The target was a DUF1176 domain-containing protein from Alphaproteobacteria.

Target sequence: MRVIPSLILTLSLATPALAQTEPPLDNTEVPSQFIDDRSSPERVVTSLYNAIDRREYLRGWSYFAPDTAPDYDTFRDGYETTEKVELRLGEVHSEGAAGSVYSLVPVALRATDADGTETVFAGCYRLTQVQPAAQDTPPFRPIQIDEGKLDPSDQPFDQAMGTCDEP

Starting nanobody, numbered sequentially: QVQLQESGGGLVQPGGSLRLSCAASGDTSGLFAAGWYRQSPGKQRELVATITSDDKTDHVYSVKGRFTISRENAKNAWYLQMNSLKPEDTGVYYCHAAFRPFGFSWGQGTQVTVSS

Co-folded model of the target and the binder:
């Protein structure tokens, strides 16, 4: 009885099985750079669509004020067929009142569907910043989106822009 | 902009029924989901039921089999039929609309009270 036990030990090197890793090479587009910036109203909106474009829907949902966004599943499912989003911002208008800053952010969006269909949207987001110095009770409230809707636009993406008029 | 108006709330005895209605006005382009939420005293607003533009429905477990959401496309309206009402169903009911690529709107709320 010689040497056969040594050959069996070499089989233990086959720890392998990382077949659980994601699938092979794909030469499709690299995801856009990660942007999570809550320092201004326009950067919050930019970060929202950075998150959507990266399919980071929970991060996208996190930019909304509590009790004003739909439930997470409804929010996520709204982008089910969306492949790509491109954002343009218009002129931001802000007003201070009683320890808060309210901002209106005009936007244009080009959404590309999974089948290659492109749709241009335009609309307005409202964001609220409760001044950080006025906050002394958990949880801290960052700049958050608390109202907004985009509507289909007949204009080309490079010309479309939302209007932030009050009714 | 979209405005939502609830109706059909009120006072009802346990075991009774109510039908809530939500009417949407304004530009409803891109509507993909509509729903009902409720807020009981001292609690956070919670989802009750949703209906998608292709008529797929979902209901929170506590109301399944008792509440039914439905939609009427021609009127931009949706409804919550509430049967076998319990005191625990007491609260303010809000209709909600969600829009592609993104947008949402809330109603002002309608009170539902189930008195013992």

All structures and outcomes described here were computed predictions, and none was tested by experiment.

## Pro101→Ala

The binder with Pro101→Ala in CDR3 was predicted to bind less avidly than the incumbent, at this point the starting design. Proline had rested against target Leu109, Phe121 and Leu150, its backbone hydrogen-bonded to Tyr79. Alanine kept only the Phe121 contact, and the binder shifted. A methyl group probably replaced neither the ring's nonpolar surface nor its restraint on the loop.

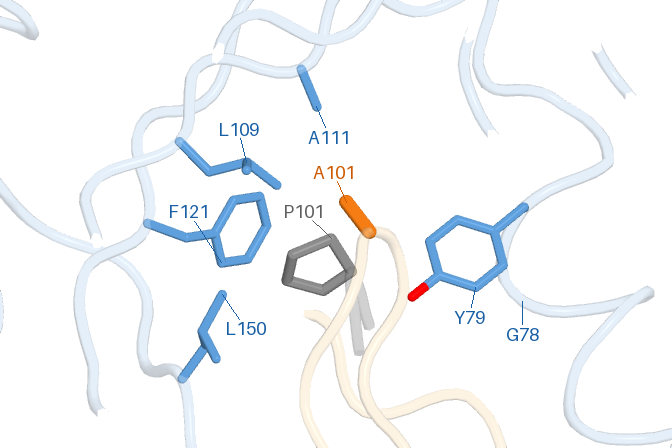
Pro101→Ala, with the old side chain gray, the new one orange and target residues, including Tyr79, Leu109, Phe121 and Leu150, blue. Only one of the repeated predictions is pictured each time, with dashes for its possible hydrogen bonds; a bond that most other predictions lack is treated as absent in the text.

## Arg100→Gly

In the model, Arg100→Gly in CDR3 appeared to compromise binding. Arginine had donated a hydrogen bond to the backbone of target Gly78, whereas the variant could not be placed reliably. Losing that side chain, loosening the loop, or both may have been responsible.

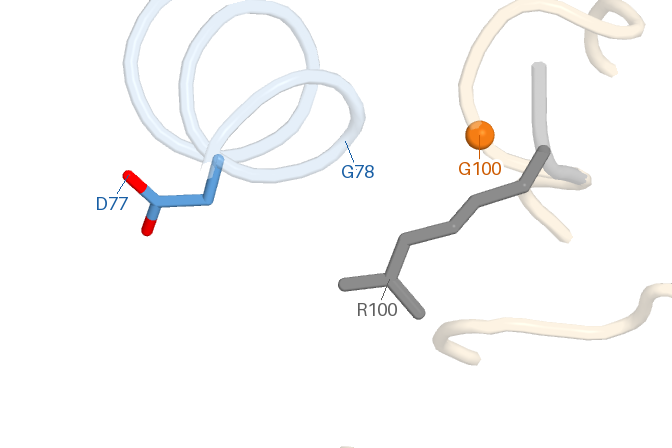
Arg100→Gly laid onto the incumbent's pose, beside target Asp77 and Gly78.

## Phe99→Asp

The binder bearing Phe99→Asp in CDR3 was computed to engage the target far less tightly than the incumbent. The ring had lain against target Lys149. Although aspartate might in principle pair with lysine, no dependable binding mode emerged, suggesting that a charge could not substitute for the aromatic ring.

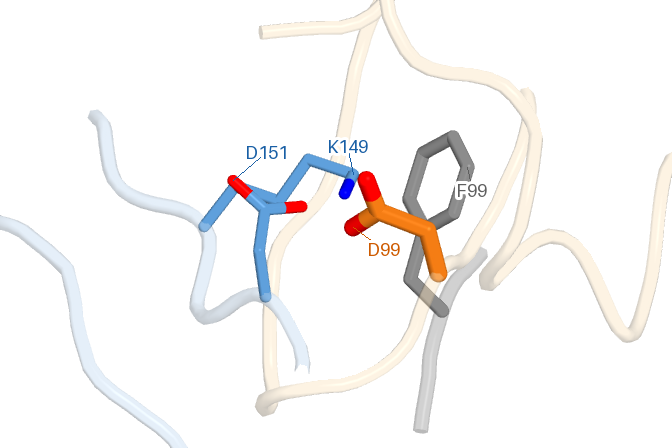
Phe99→Asp superimposed on the incumbent's pose, with target Lys149 and Asp151.

## Asp27→Glu

Asp27→Glu in CDR1 was predicted to be roughly binding-neutral and was not retained. Aspartate had hydrogen-bonded through its backbone to target Lys149 while sitting near the like-charged Asp151. Glutamate made no lasting contact.

Elsewhere, gains included a salt bridge from binder Arg100 to target Glu80, and losses included the packing of binder Phe99 against target Lys149. These changes plausibly offset one another.

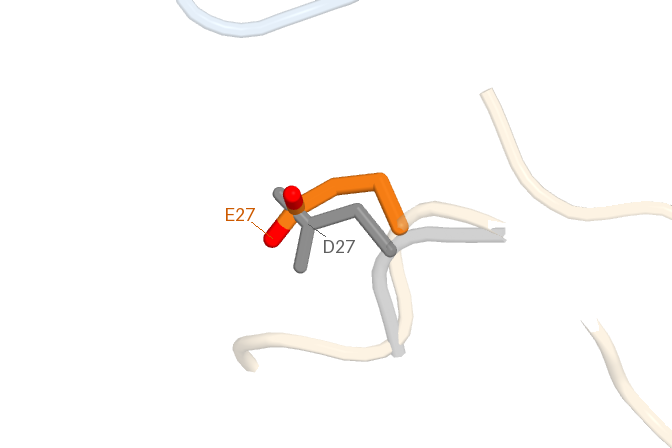
Asp27→Glu, with the old binder laid onto the new pose and no target residue near enough to draw.

## Phe99→Trp

With Phe99→Trp, modelled target binding was diminished relative to the incumbent. The larger ring lost the contact with target Lys149 and found no stable alternative. Binder Asp27 also lost its hydrogen bond to that lysine, and framework Tyr37 its bond to the backbone of target Asp71. The extra bulk may have disturbed the binder's seating.

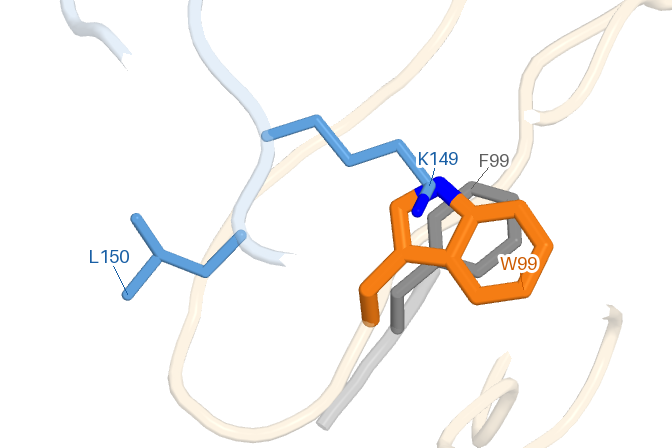
Phe99→Trp beside target Lys149 and Leu150.

## Pro101→Trp

The binder with Pro101→Trp was expected to bind much less avidly than the incumbent. Proline's fit against target Leu109, Phe121 and Leu150 gave way to an uncertain pose. Taken with the alanine variant, this suggested a site suited to proline's compact shape and constrained backbone.

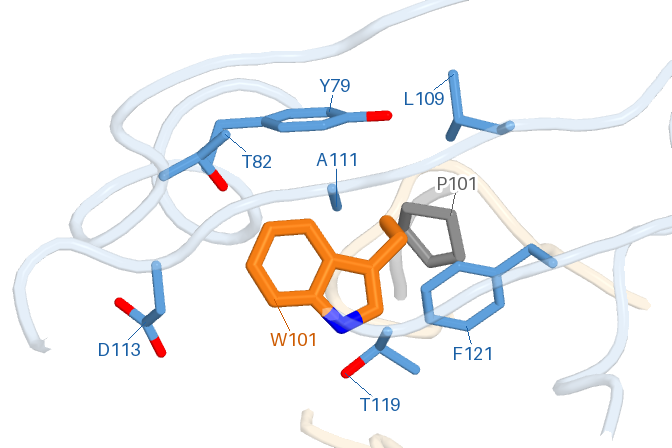
Pro101→Trp among target residues including Tyr79, Leu109 and Phe121.

## Phe104→His

By prediction, Phe104→His in CDR3 appeared to compromise binding severely. Phenylalanine had nestled against target Phe64, Thr68, Ala69 and Pro70, with a main-chain hydrogen bond to Gly148. The variant had no well-defined placement, perhaps because the smaller, more polar imidazole matched this largely nonpolar patch poorly.

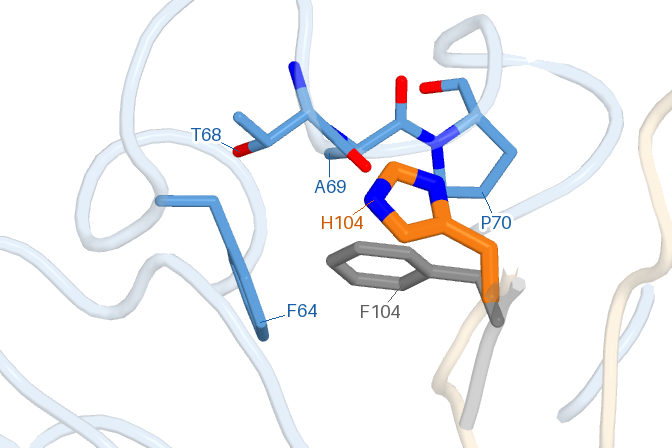
Phe104→His overlaid on the incumbent's pose, with target Phe64, Thr68, Ala69 and Pro70.

## Phe102→Asp

The binder bearing Phe102→Asp in CDR3 was modelled as engaging the target far less tightly than the incumbent. Phenylalanine had sat among target Phe64, Phe75 and Tyr125, its backbone bonded to that of Leu150. Aspartate yielded no convincing complex, consistent with the cost of stripping water from a carboxylate in an aromatic pocket.

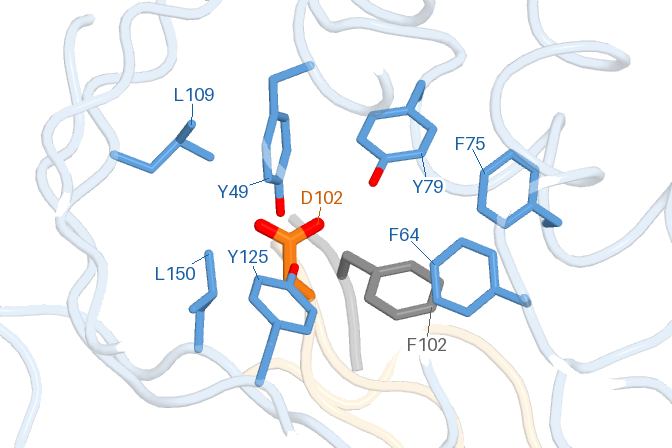
Phe102→Asp laid onto the incumbent's pose, near target Phe64, Phe75, Tyr125 and Leu150.

## Phe99→Leu

Phe99→Leu was a large predicted loss for binding against the incumbent. Leucine preserved hydrophobicity where the ring had met target Lys149, yet the pose became unreliable. Since tryptophan cost less than leucine or aspartate, aromatic shape seemed to matter. The lysine contact alone did not explain this, as Asp27→Glu had shed it without evident penalty.

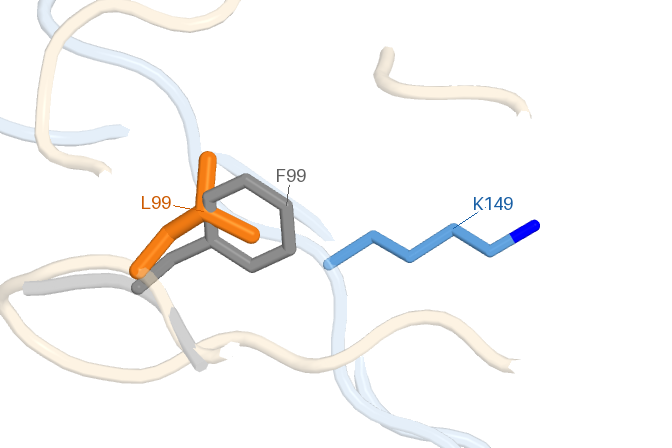
Phe99→Leu next to target Lys149.

## Phe104→Asp

With Phe104→Asp, computed target binding was sharply diminished relative to the incumbent. The ring that had covered target Phe64, Thr68, Ala69 and Pro70 was gone, and no trustworthy pose remained. A short, charged side chain presumably offered this surface little to pack against.

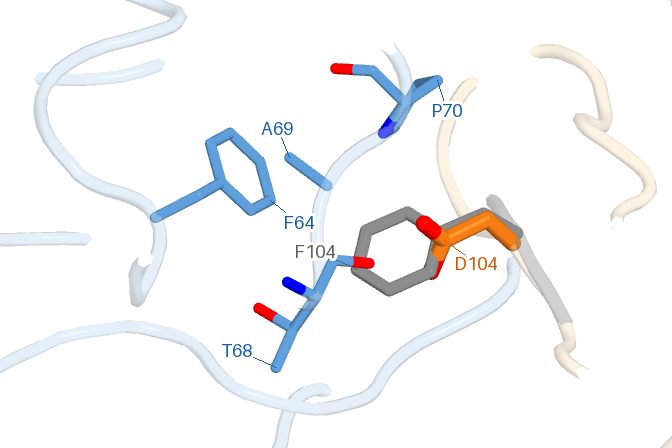
Phe104→Asp superimposed on the incumbent's pose, with target Phe64, Thr68, Ala69 and Pro70.

## Phe102→Val

The binder with Phe102→Val was predicted to bind more avidly than the incumbent, and replaced it. Valine kept the contact with target Phe64 and exchanged packing against Phe75 and Tyr125 for Leu48, Tyr49, Ile52 and Tyr79. Its backbone hydrogen bond moved from Leu150 to Tyr125.

Binder Phe32 and Phe99 also gained contacts with target Tyr79. A compact side chain that, unlike aspartate, remained nonpolar apparently let the loop settle better into the pocket.

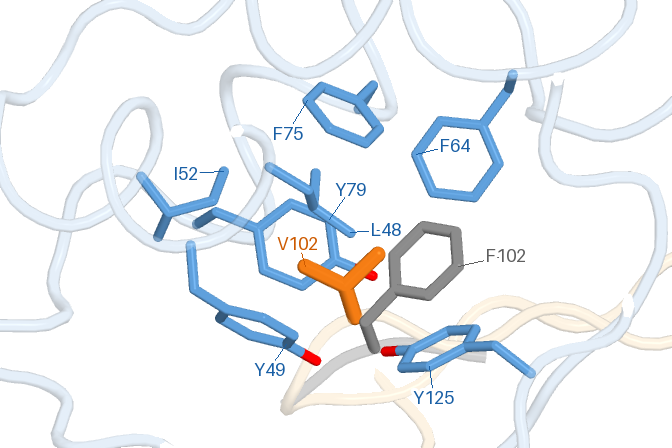
Phe102→Val amid target Leu48, Tyr49, Ile52, Phe64, Phe75, Tyr79 and Tyr125.

## Phe104→Tyr

In the calculation, Phe104→Tyr appeared to weaken binding greatly compared with the Val102 incumbent. There, Phe104 touched target Phe75 and Tyr79 as well as its earlier partners. Adding a hydroxyl left the binder's position unresolved, possibly because the site offered it neither room nor a hydrogen-bonding partner.

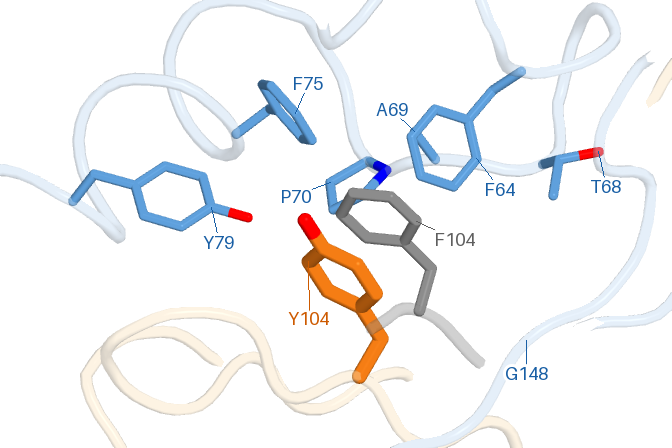
Phe104→Tyr with target residues including Phe64, Pro70, Phe75 and Tyr79.

## Phe104→Ile

The binder bearing Phe104→Ile was expected to engage the target much less tightly than the incumbent. No credible arrangement replaced the ring's packing around target Phe64, Pro70 and Phe75. Together with histidine, aspartate and tyrosine, isoleucine implied that this site required a side chain both flat and nonpolar.

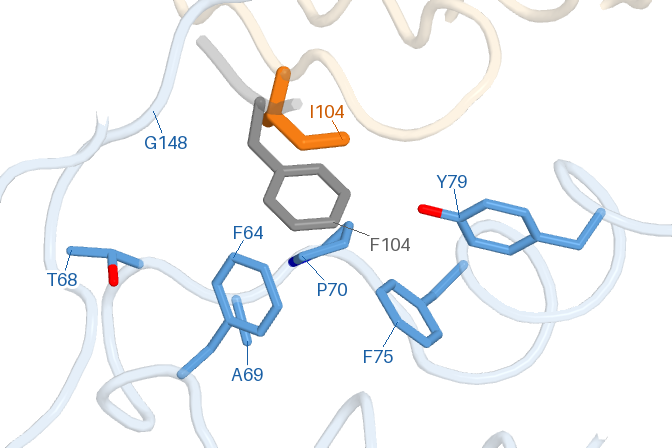
Phe104→Ile near target Phe64, Thr68, Pro70, Phe75 and Tyr79.

## Gly30→Asn

Gly30→Asn in CDR1 was a predicted gain for binding and joined Val102 in the incumbent. Glycine had made no persistent contact. Asparagine hydrogen-bonded to target Lys149 and the backbone of Leu150 and leaned on Pro152, while binder Pro101 gained a contact with target Tyr49. The amide probably helped by reaching polar groups along this target strand.

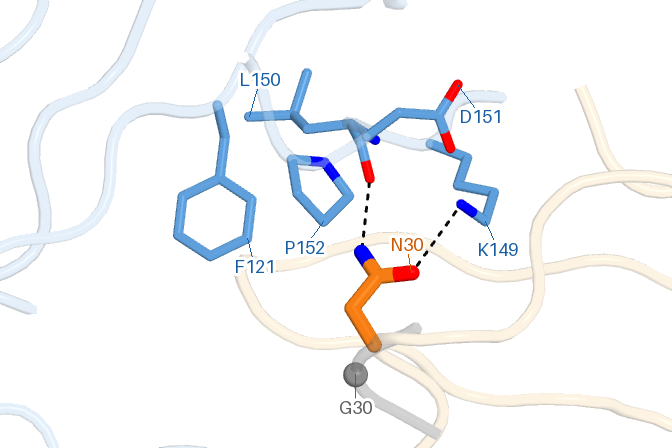
Gly30→Asn beside target Phe121, Lys149, Leu150, Asp151 and Pro152.

## Gly103→Ser

With Gly103→Ser in CDR3, modelled target binding was enhanced over the incumbent, and the mutation was kept. Glycine had only grazed target Tyr79, Gly148 and Lys149, whereas serine packed against Leu150. Binder Gln1 gained contacts with target Lys149 and Asp151, and binder Arg100 a hydrogen bond to target Thr81.

Binder Asp27 no longer lay near the like charge of target Asp151, though binder Asn30 and Tyr37 lost their packing against target Pro152 and Pro70, respectively. The benefit may have come from this wider adjustment as well as from serine's own contact.

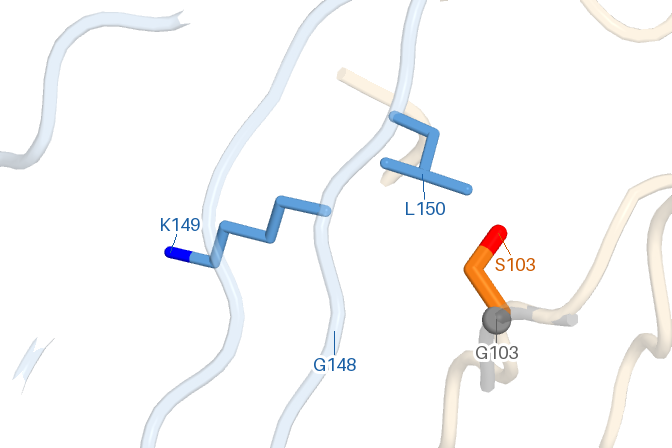
Gly103→Ser alongside target Gly148, Lys149 and Leu150.

## What the predictions favored

The best design carried Gly30→Asn, Phe102→Val and Gly103→Ser. Its predicted binding was far better than that of the starting nanobody, and its interface was modelled with confidence.

Final sequence: QVQLQESGGGLVQPGGSLRLSCAASGDTSNLFAAGWYRQSPGKQRELVATITSDDKTDHVYSVKGRFTISRENAKNAWYLQMNSLKPEDTGVYYCHAAFRPVSFSWGQGTQVTVSS

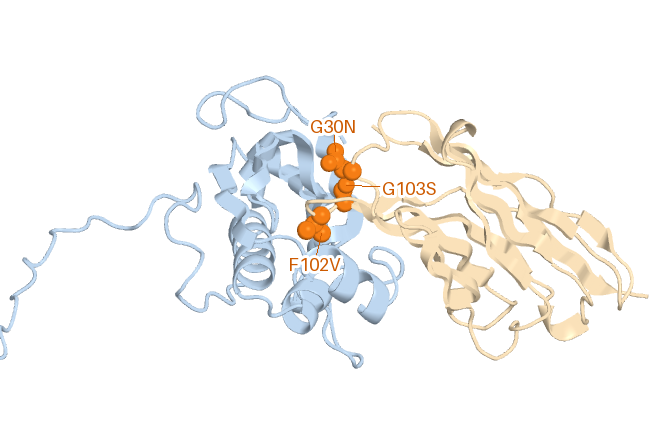
The final complex, with the target pale blue, the binder pale orange and the side chains that differ from the start as orange spheres.

The predictions favored an interface carried by binder residues 99 to 104 of CDR3, fitted against a largely nonpolar target surface around Phe64, Tyr79 and Leu150. Among the residues tried, they preferred phenylalanine at 99, a hydrogen-bonding arginine at 100, rigid proline at 101, compact nonpolar valine at 102, serine at 103 and an unmodified phenyl ring at 104.

In CDR1, asparagine was preferred to glycine at 30, although in the final complex it lay against target Phe121 without its earlier hydrogen bonds. Position 27 accepted either acidic residue. Binder Phe32, Tyr37, His96 and Trp106 supplied surrounding contacts but were never varied.

The predictions disfavored aspartate at 99, 102 or 104, glycine at 100, and every replacement tried for Phe99, Pro101 or Phe104, including seemingly conservative ones. Hydrophobicity appeared to help only when the shape also fitted.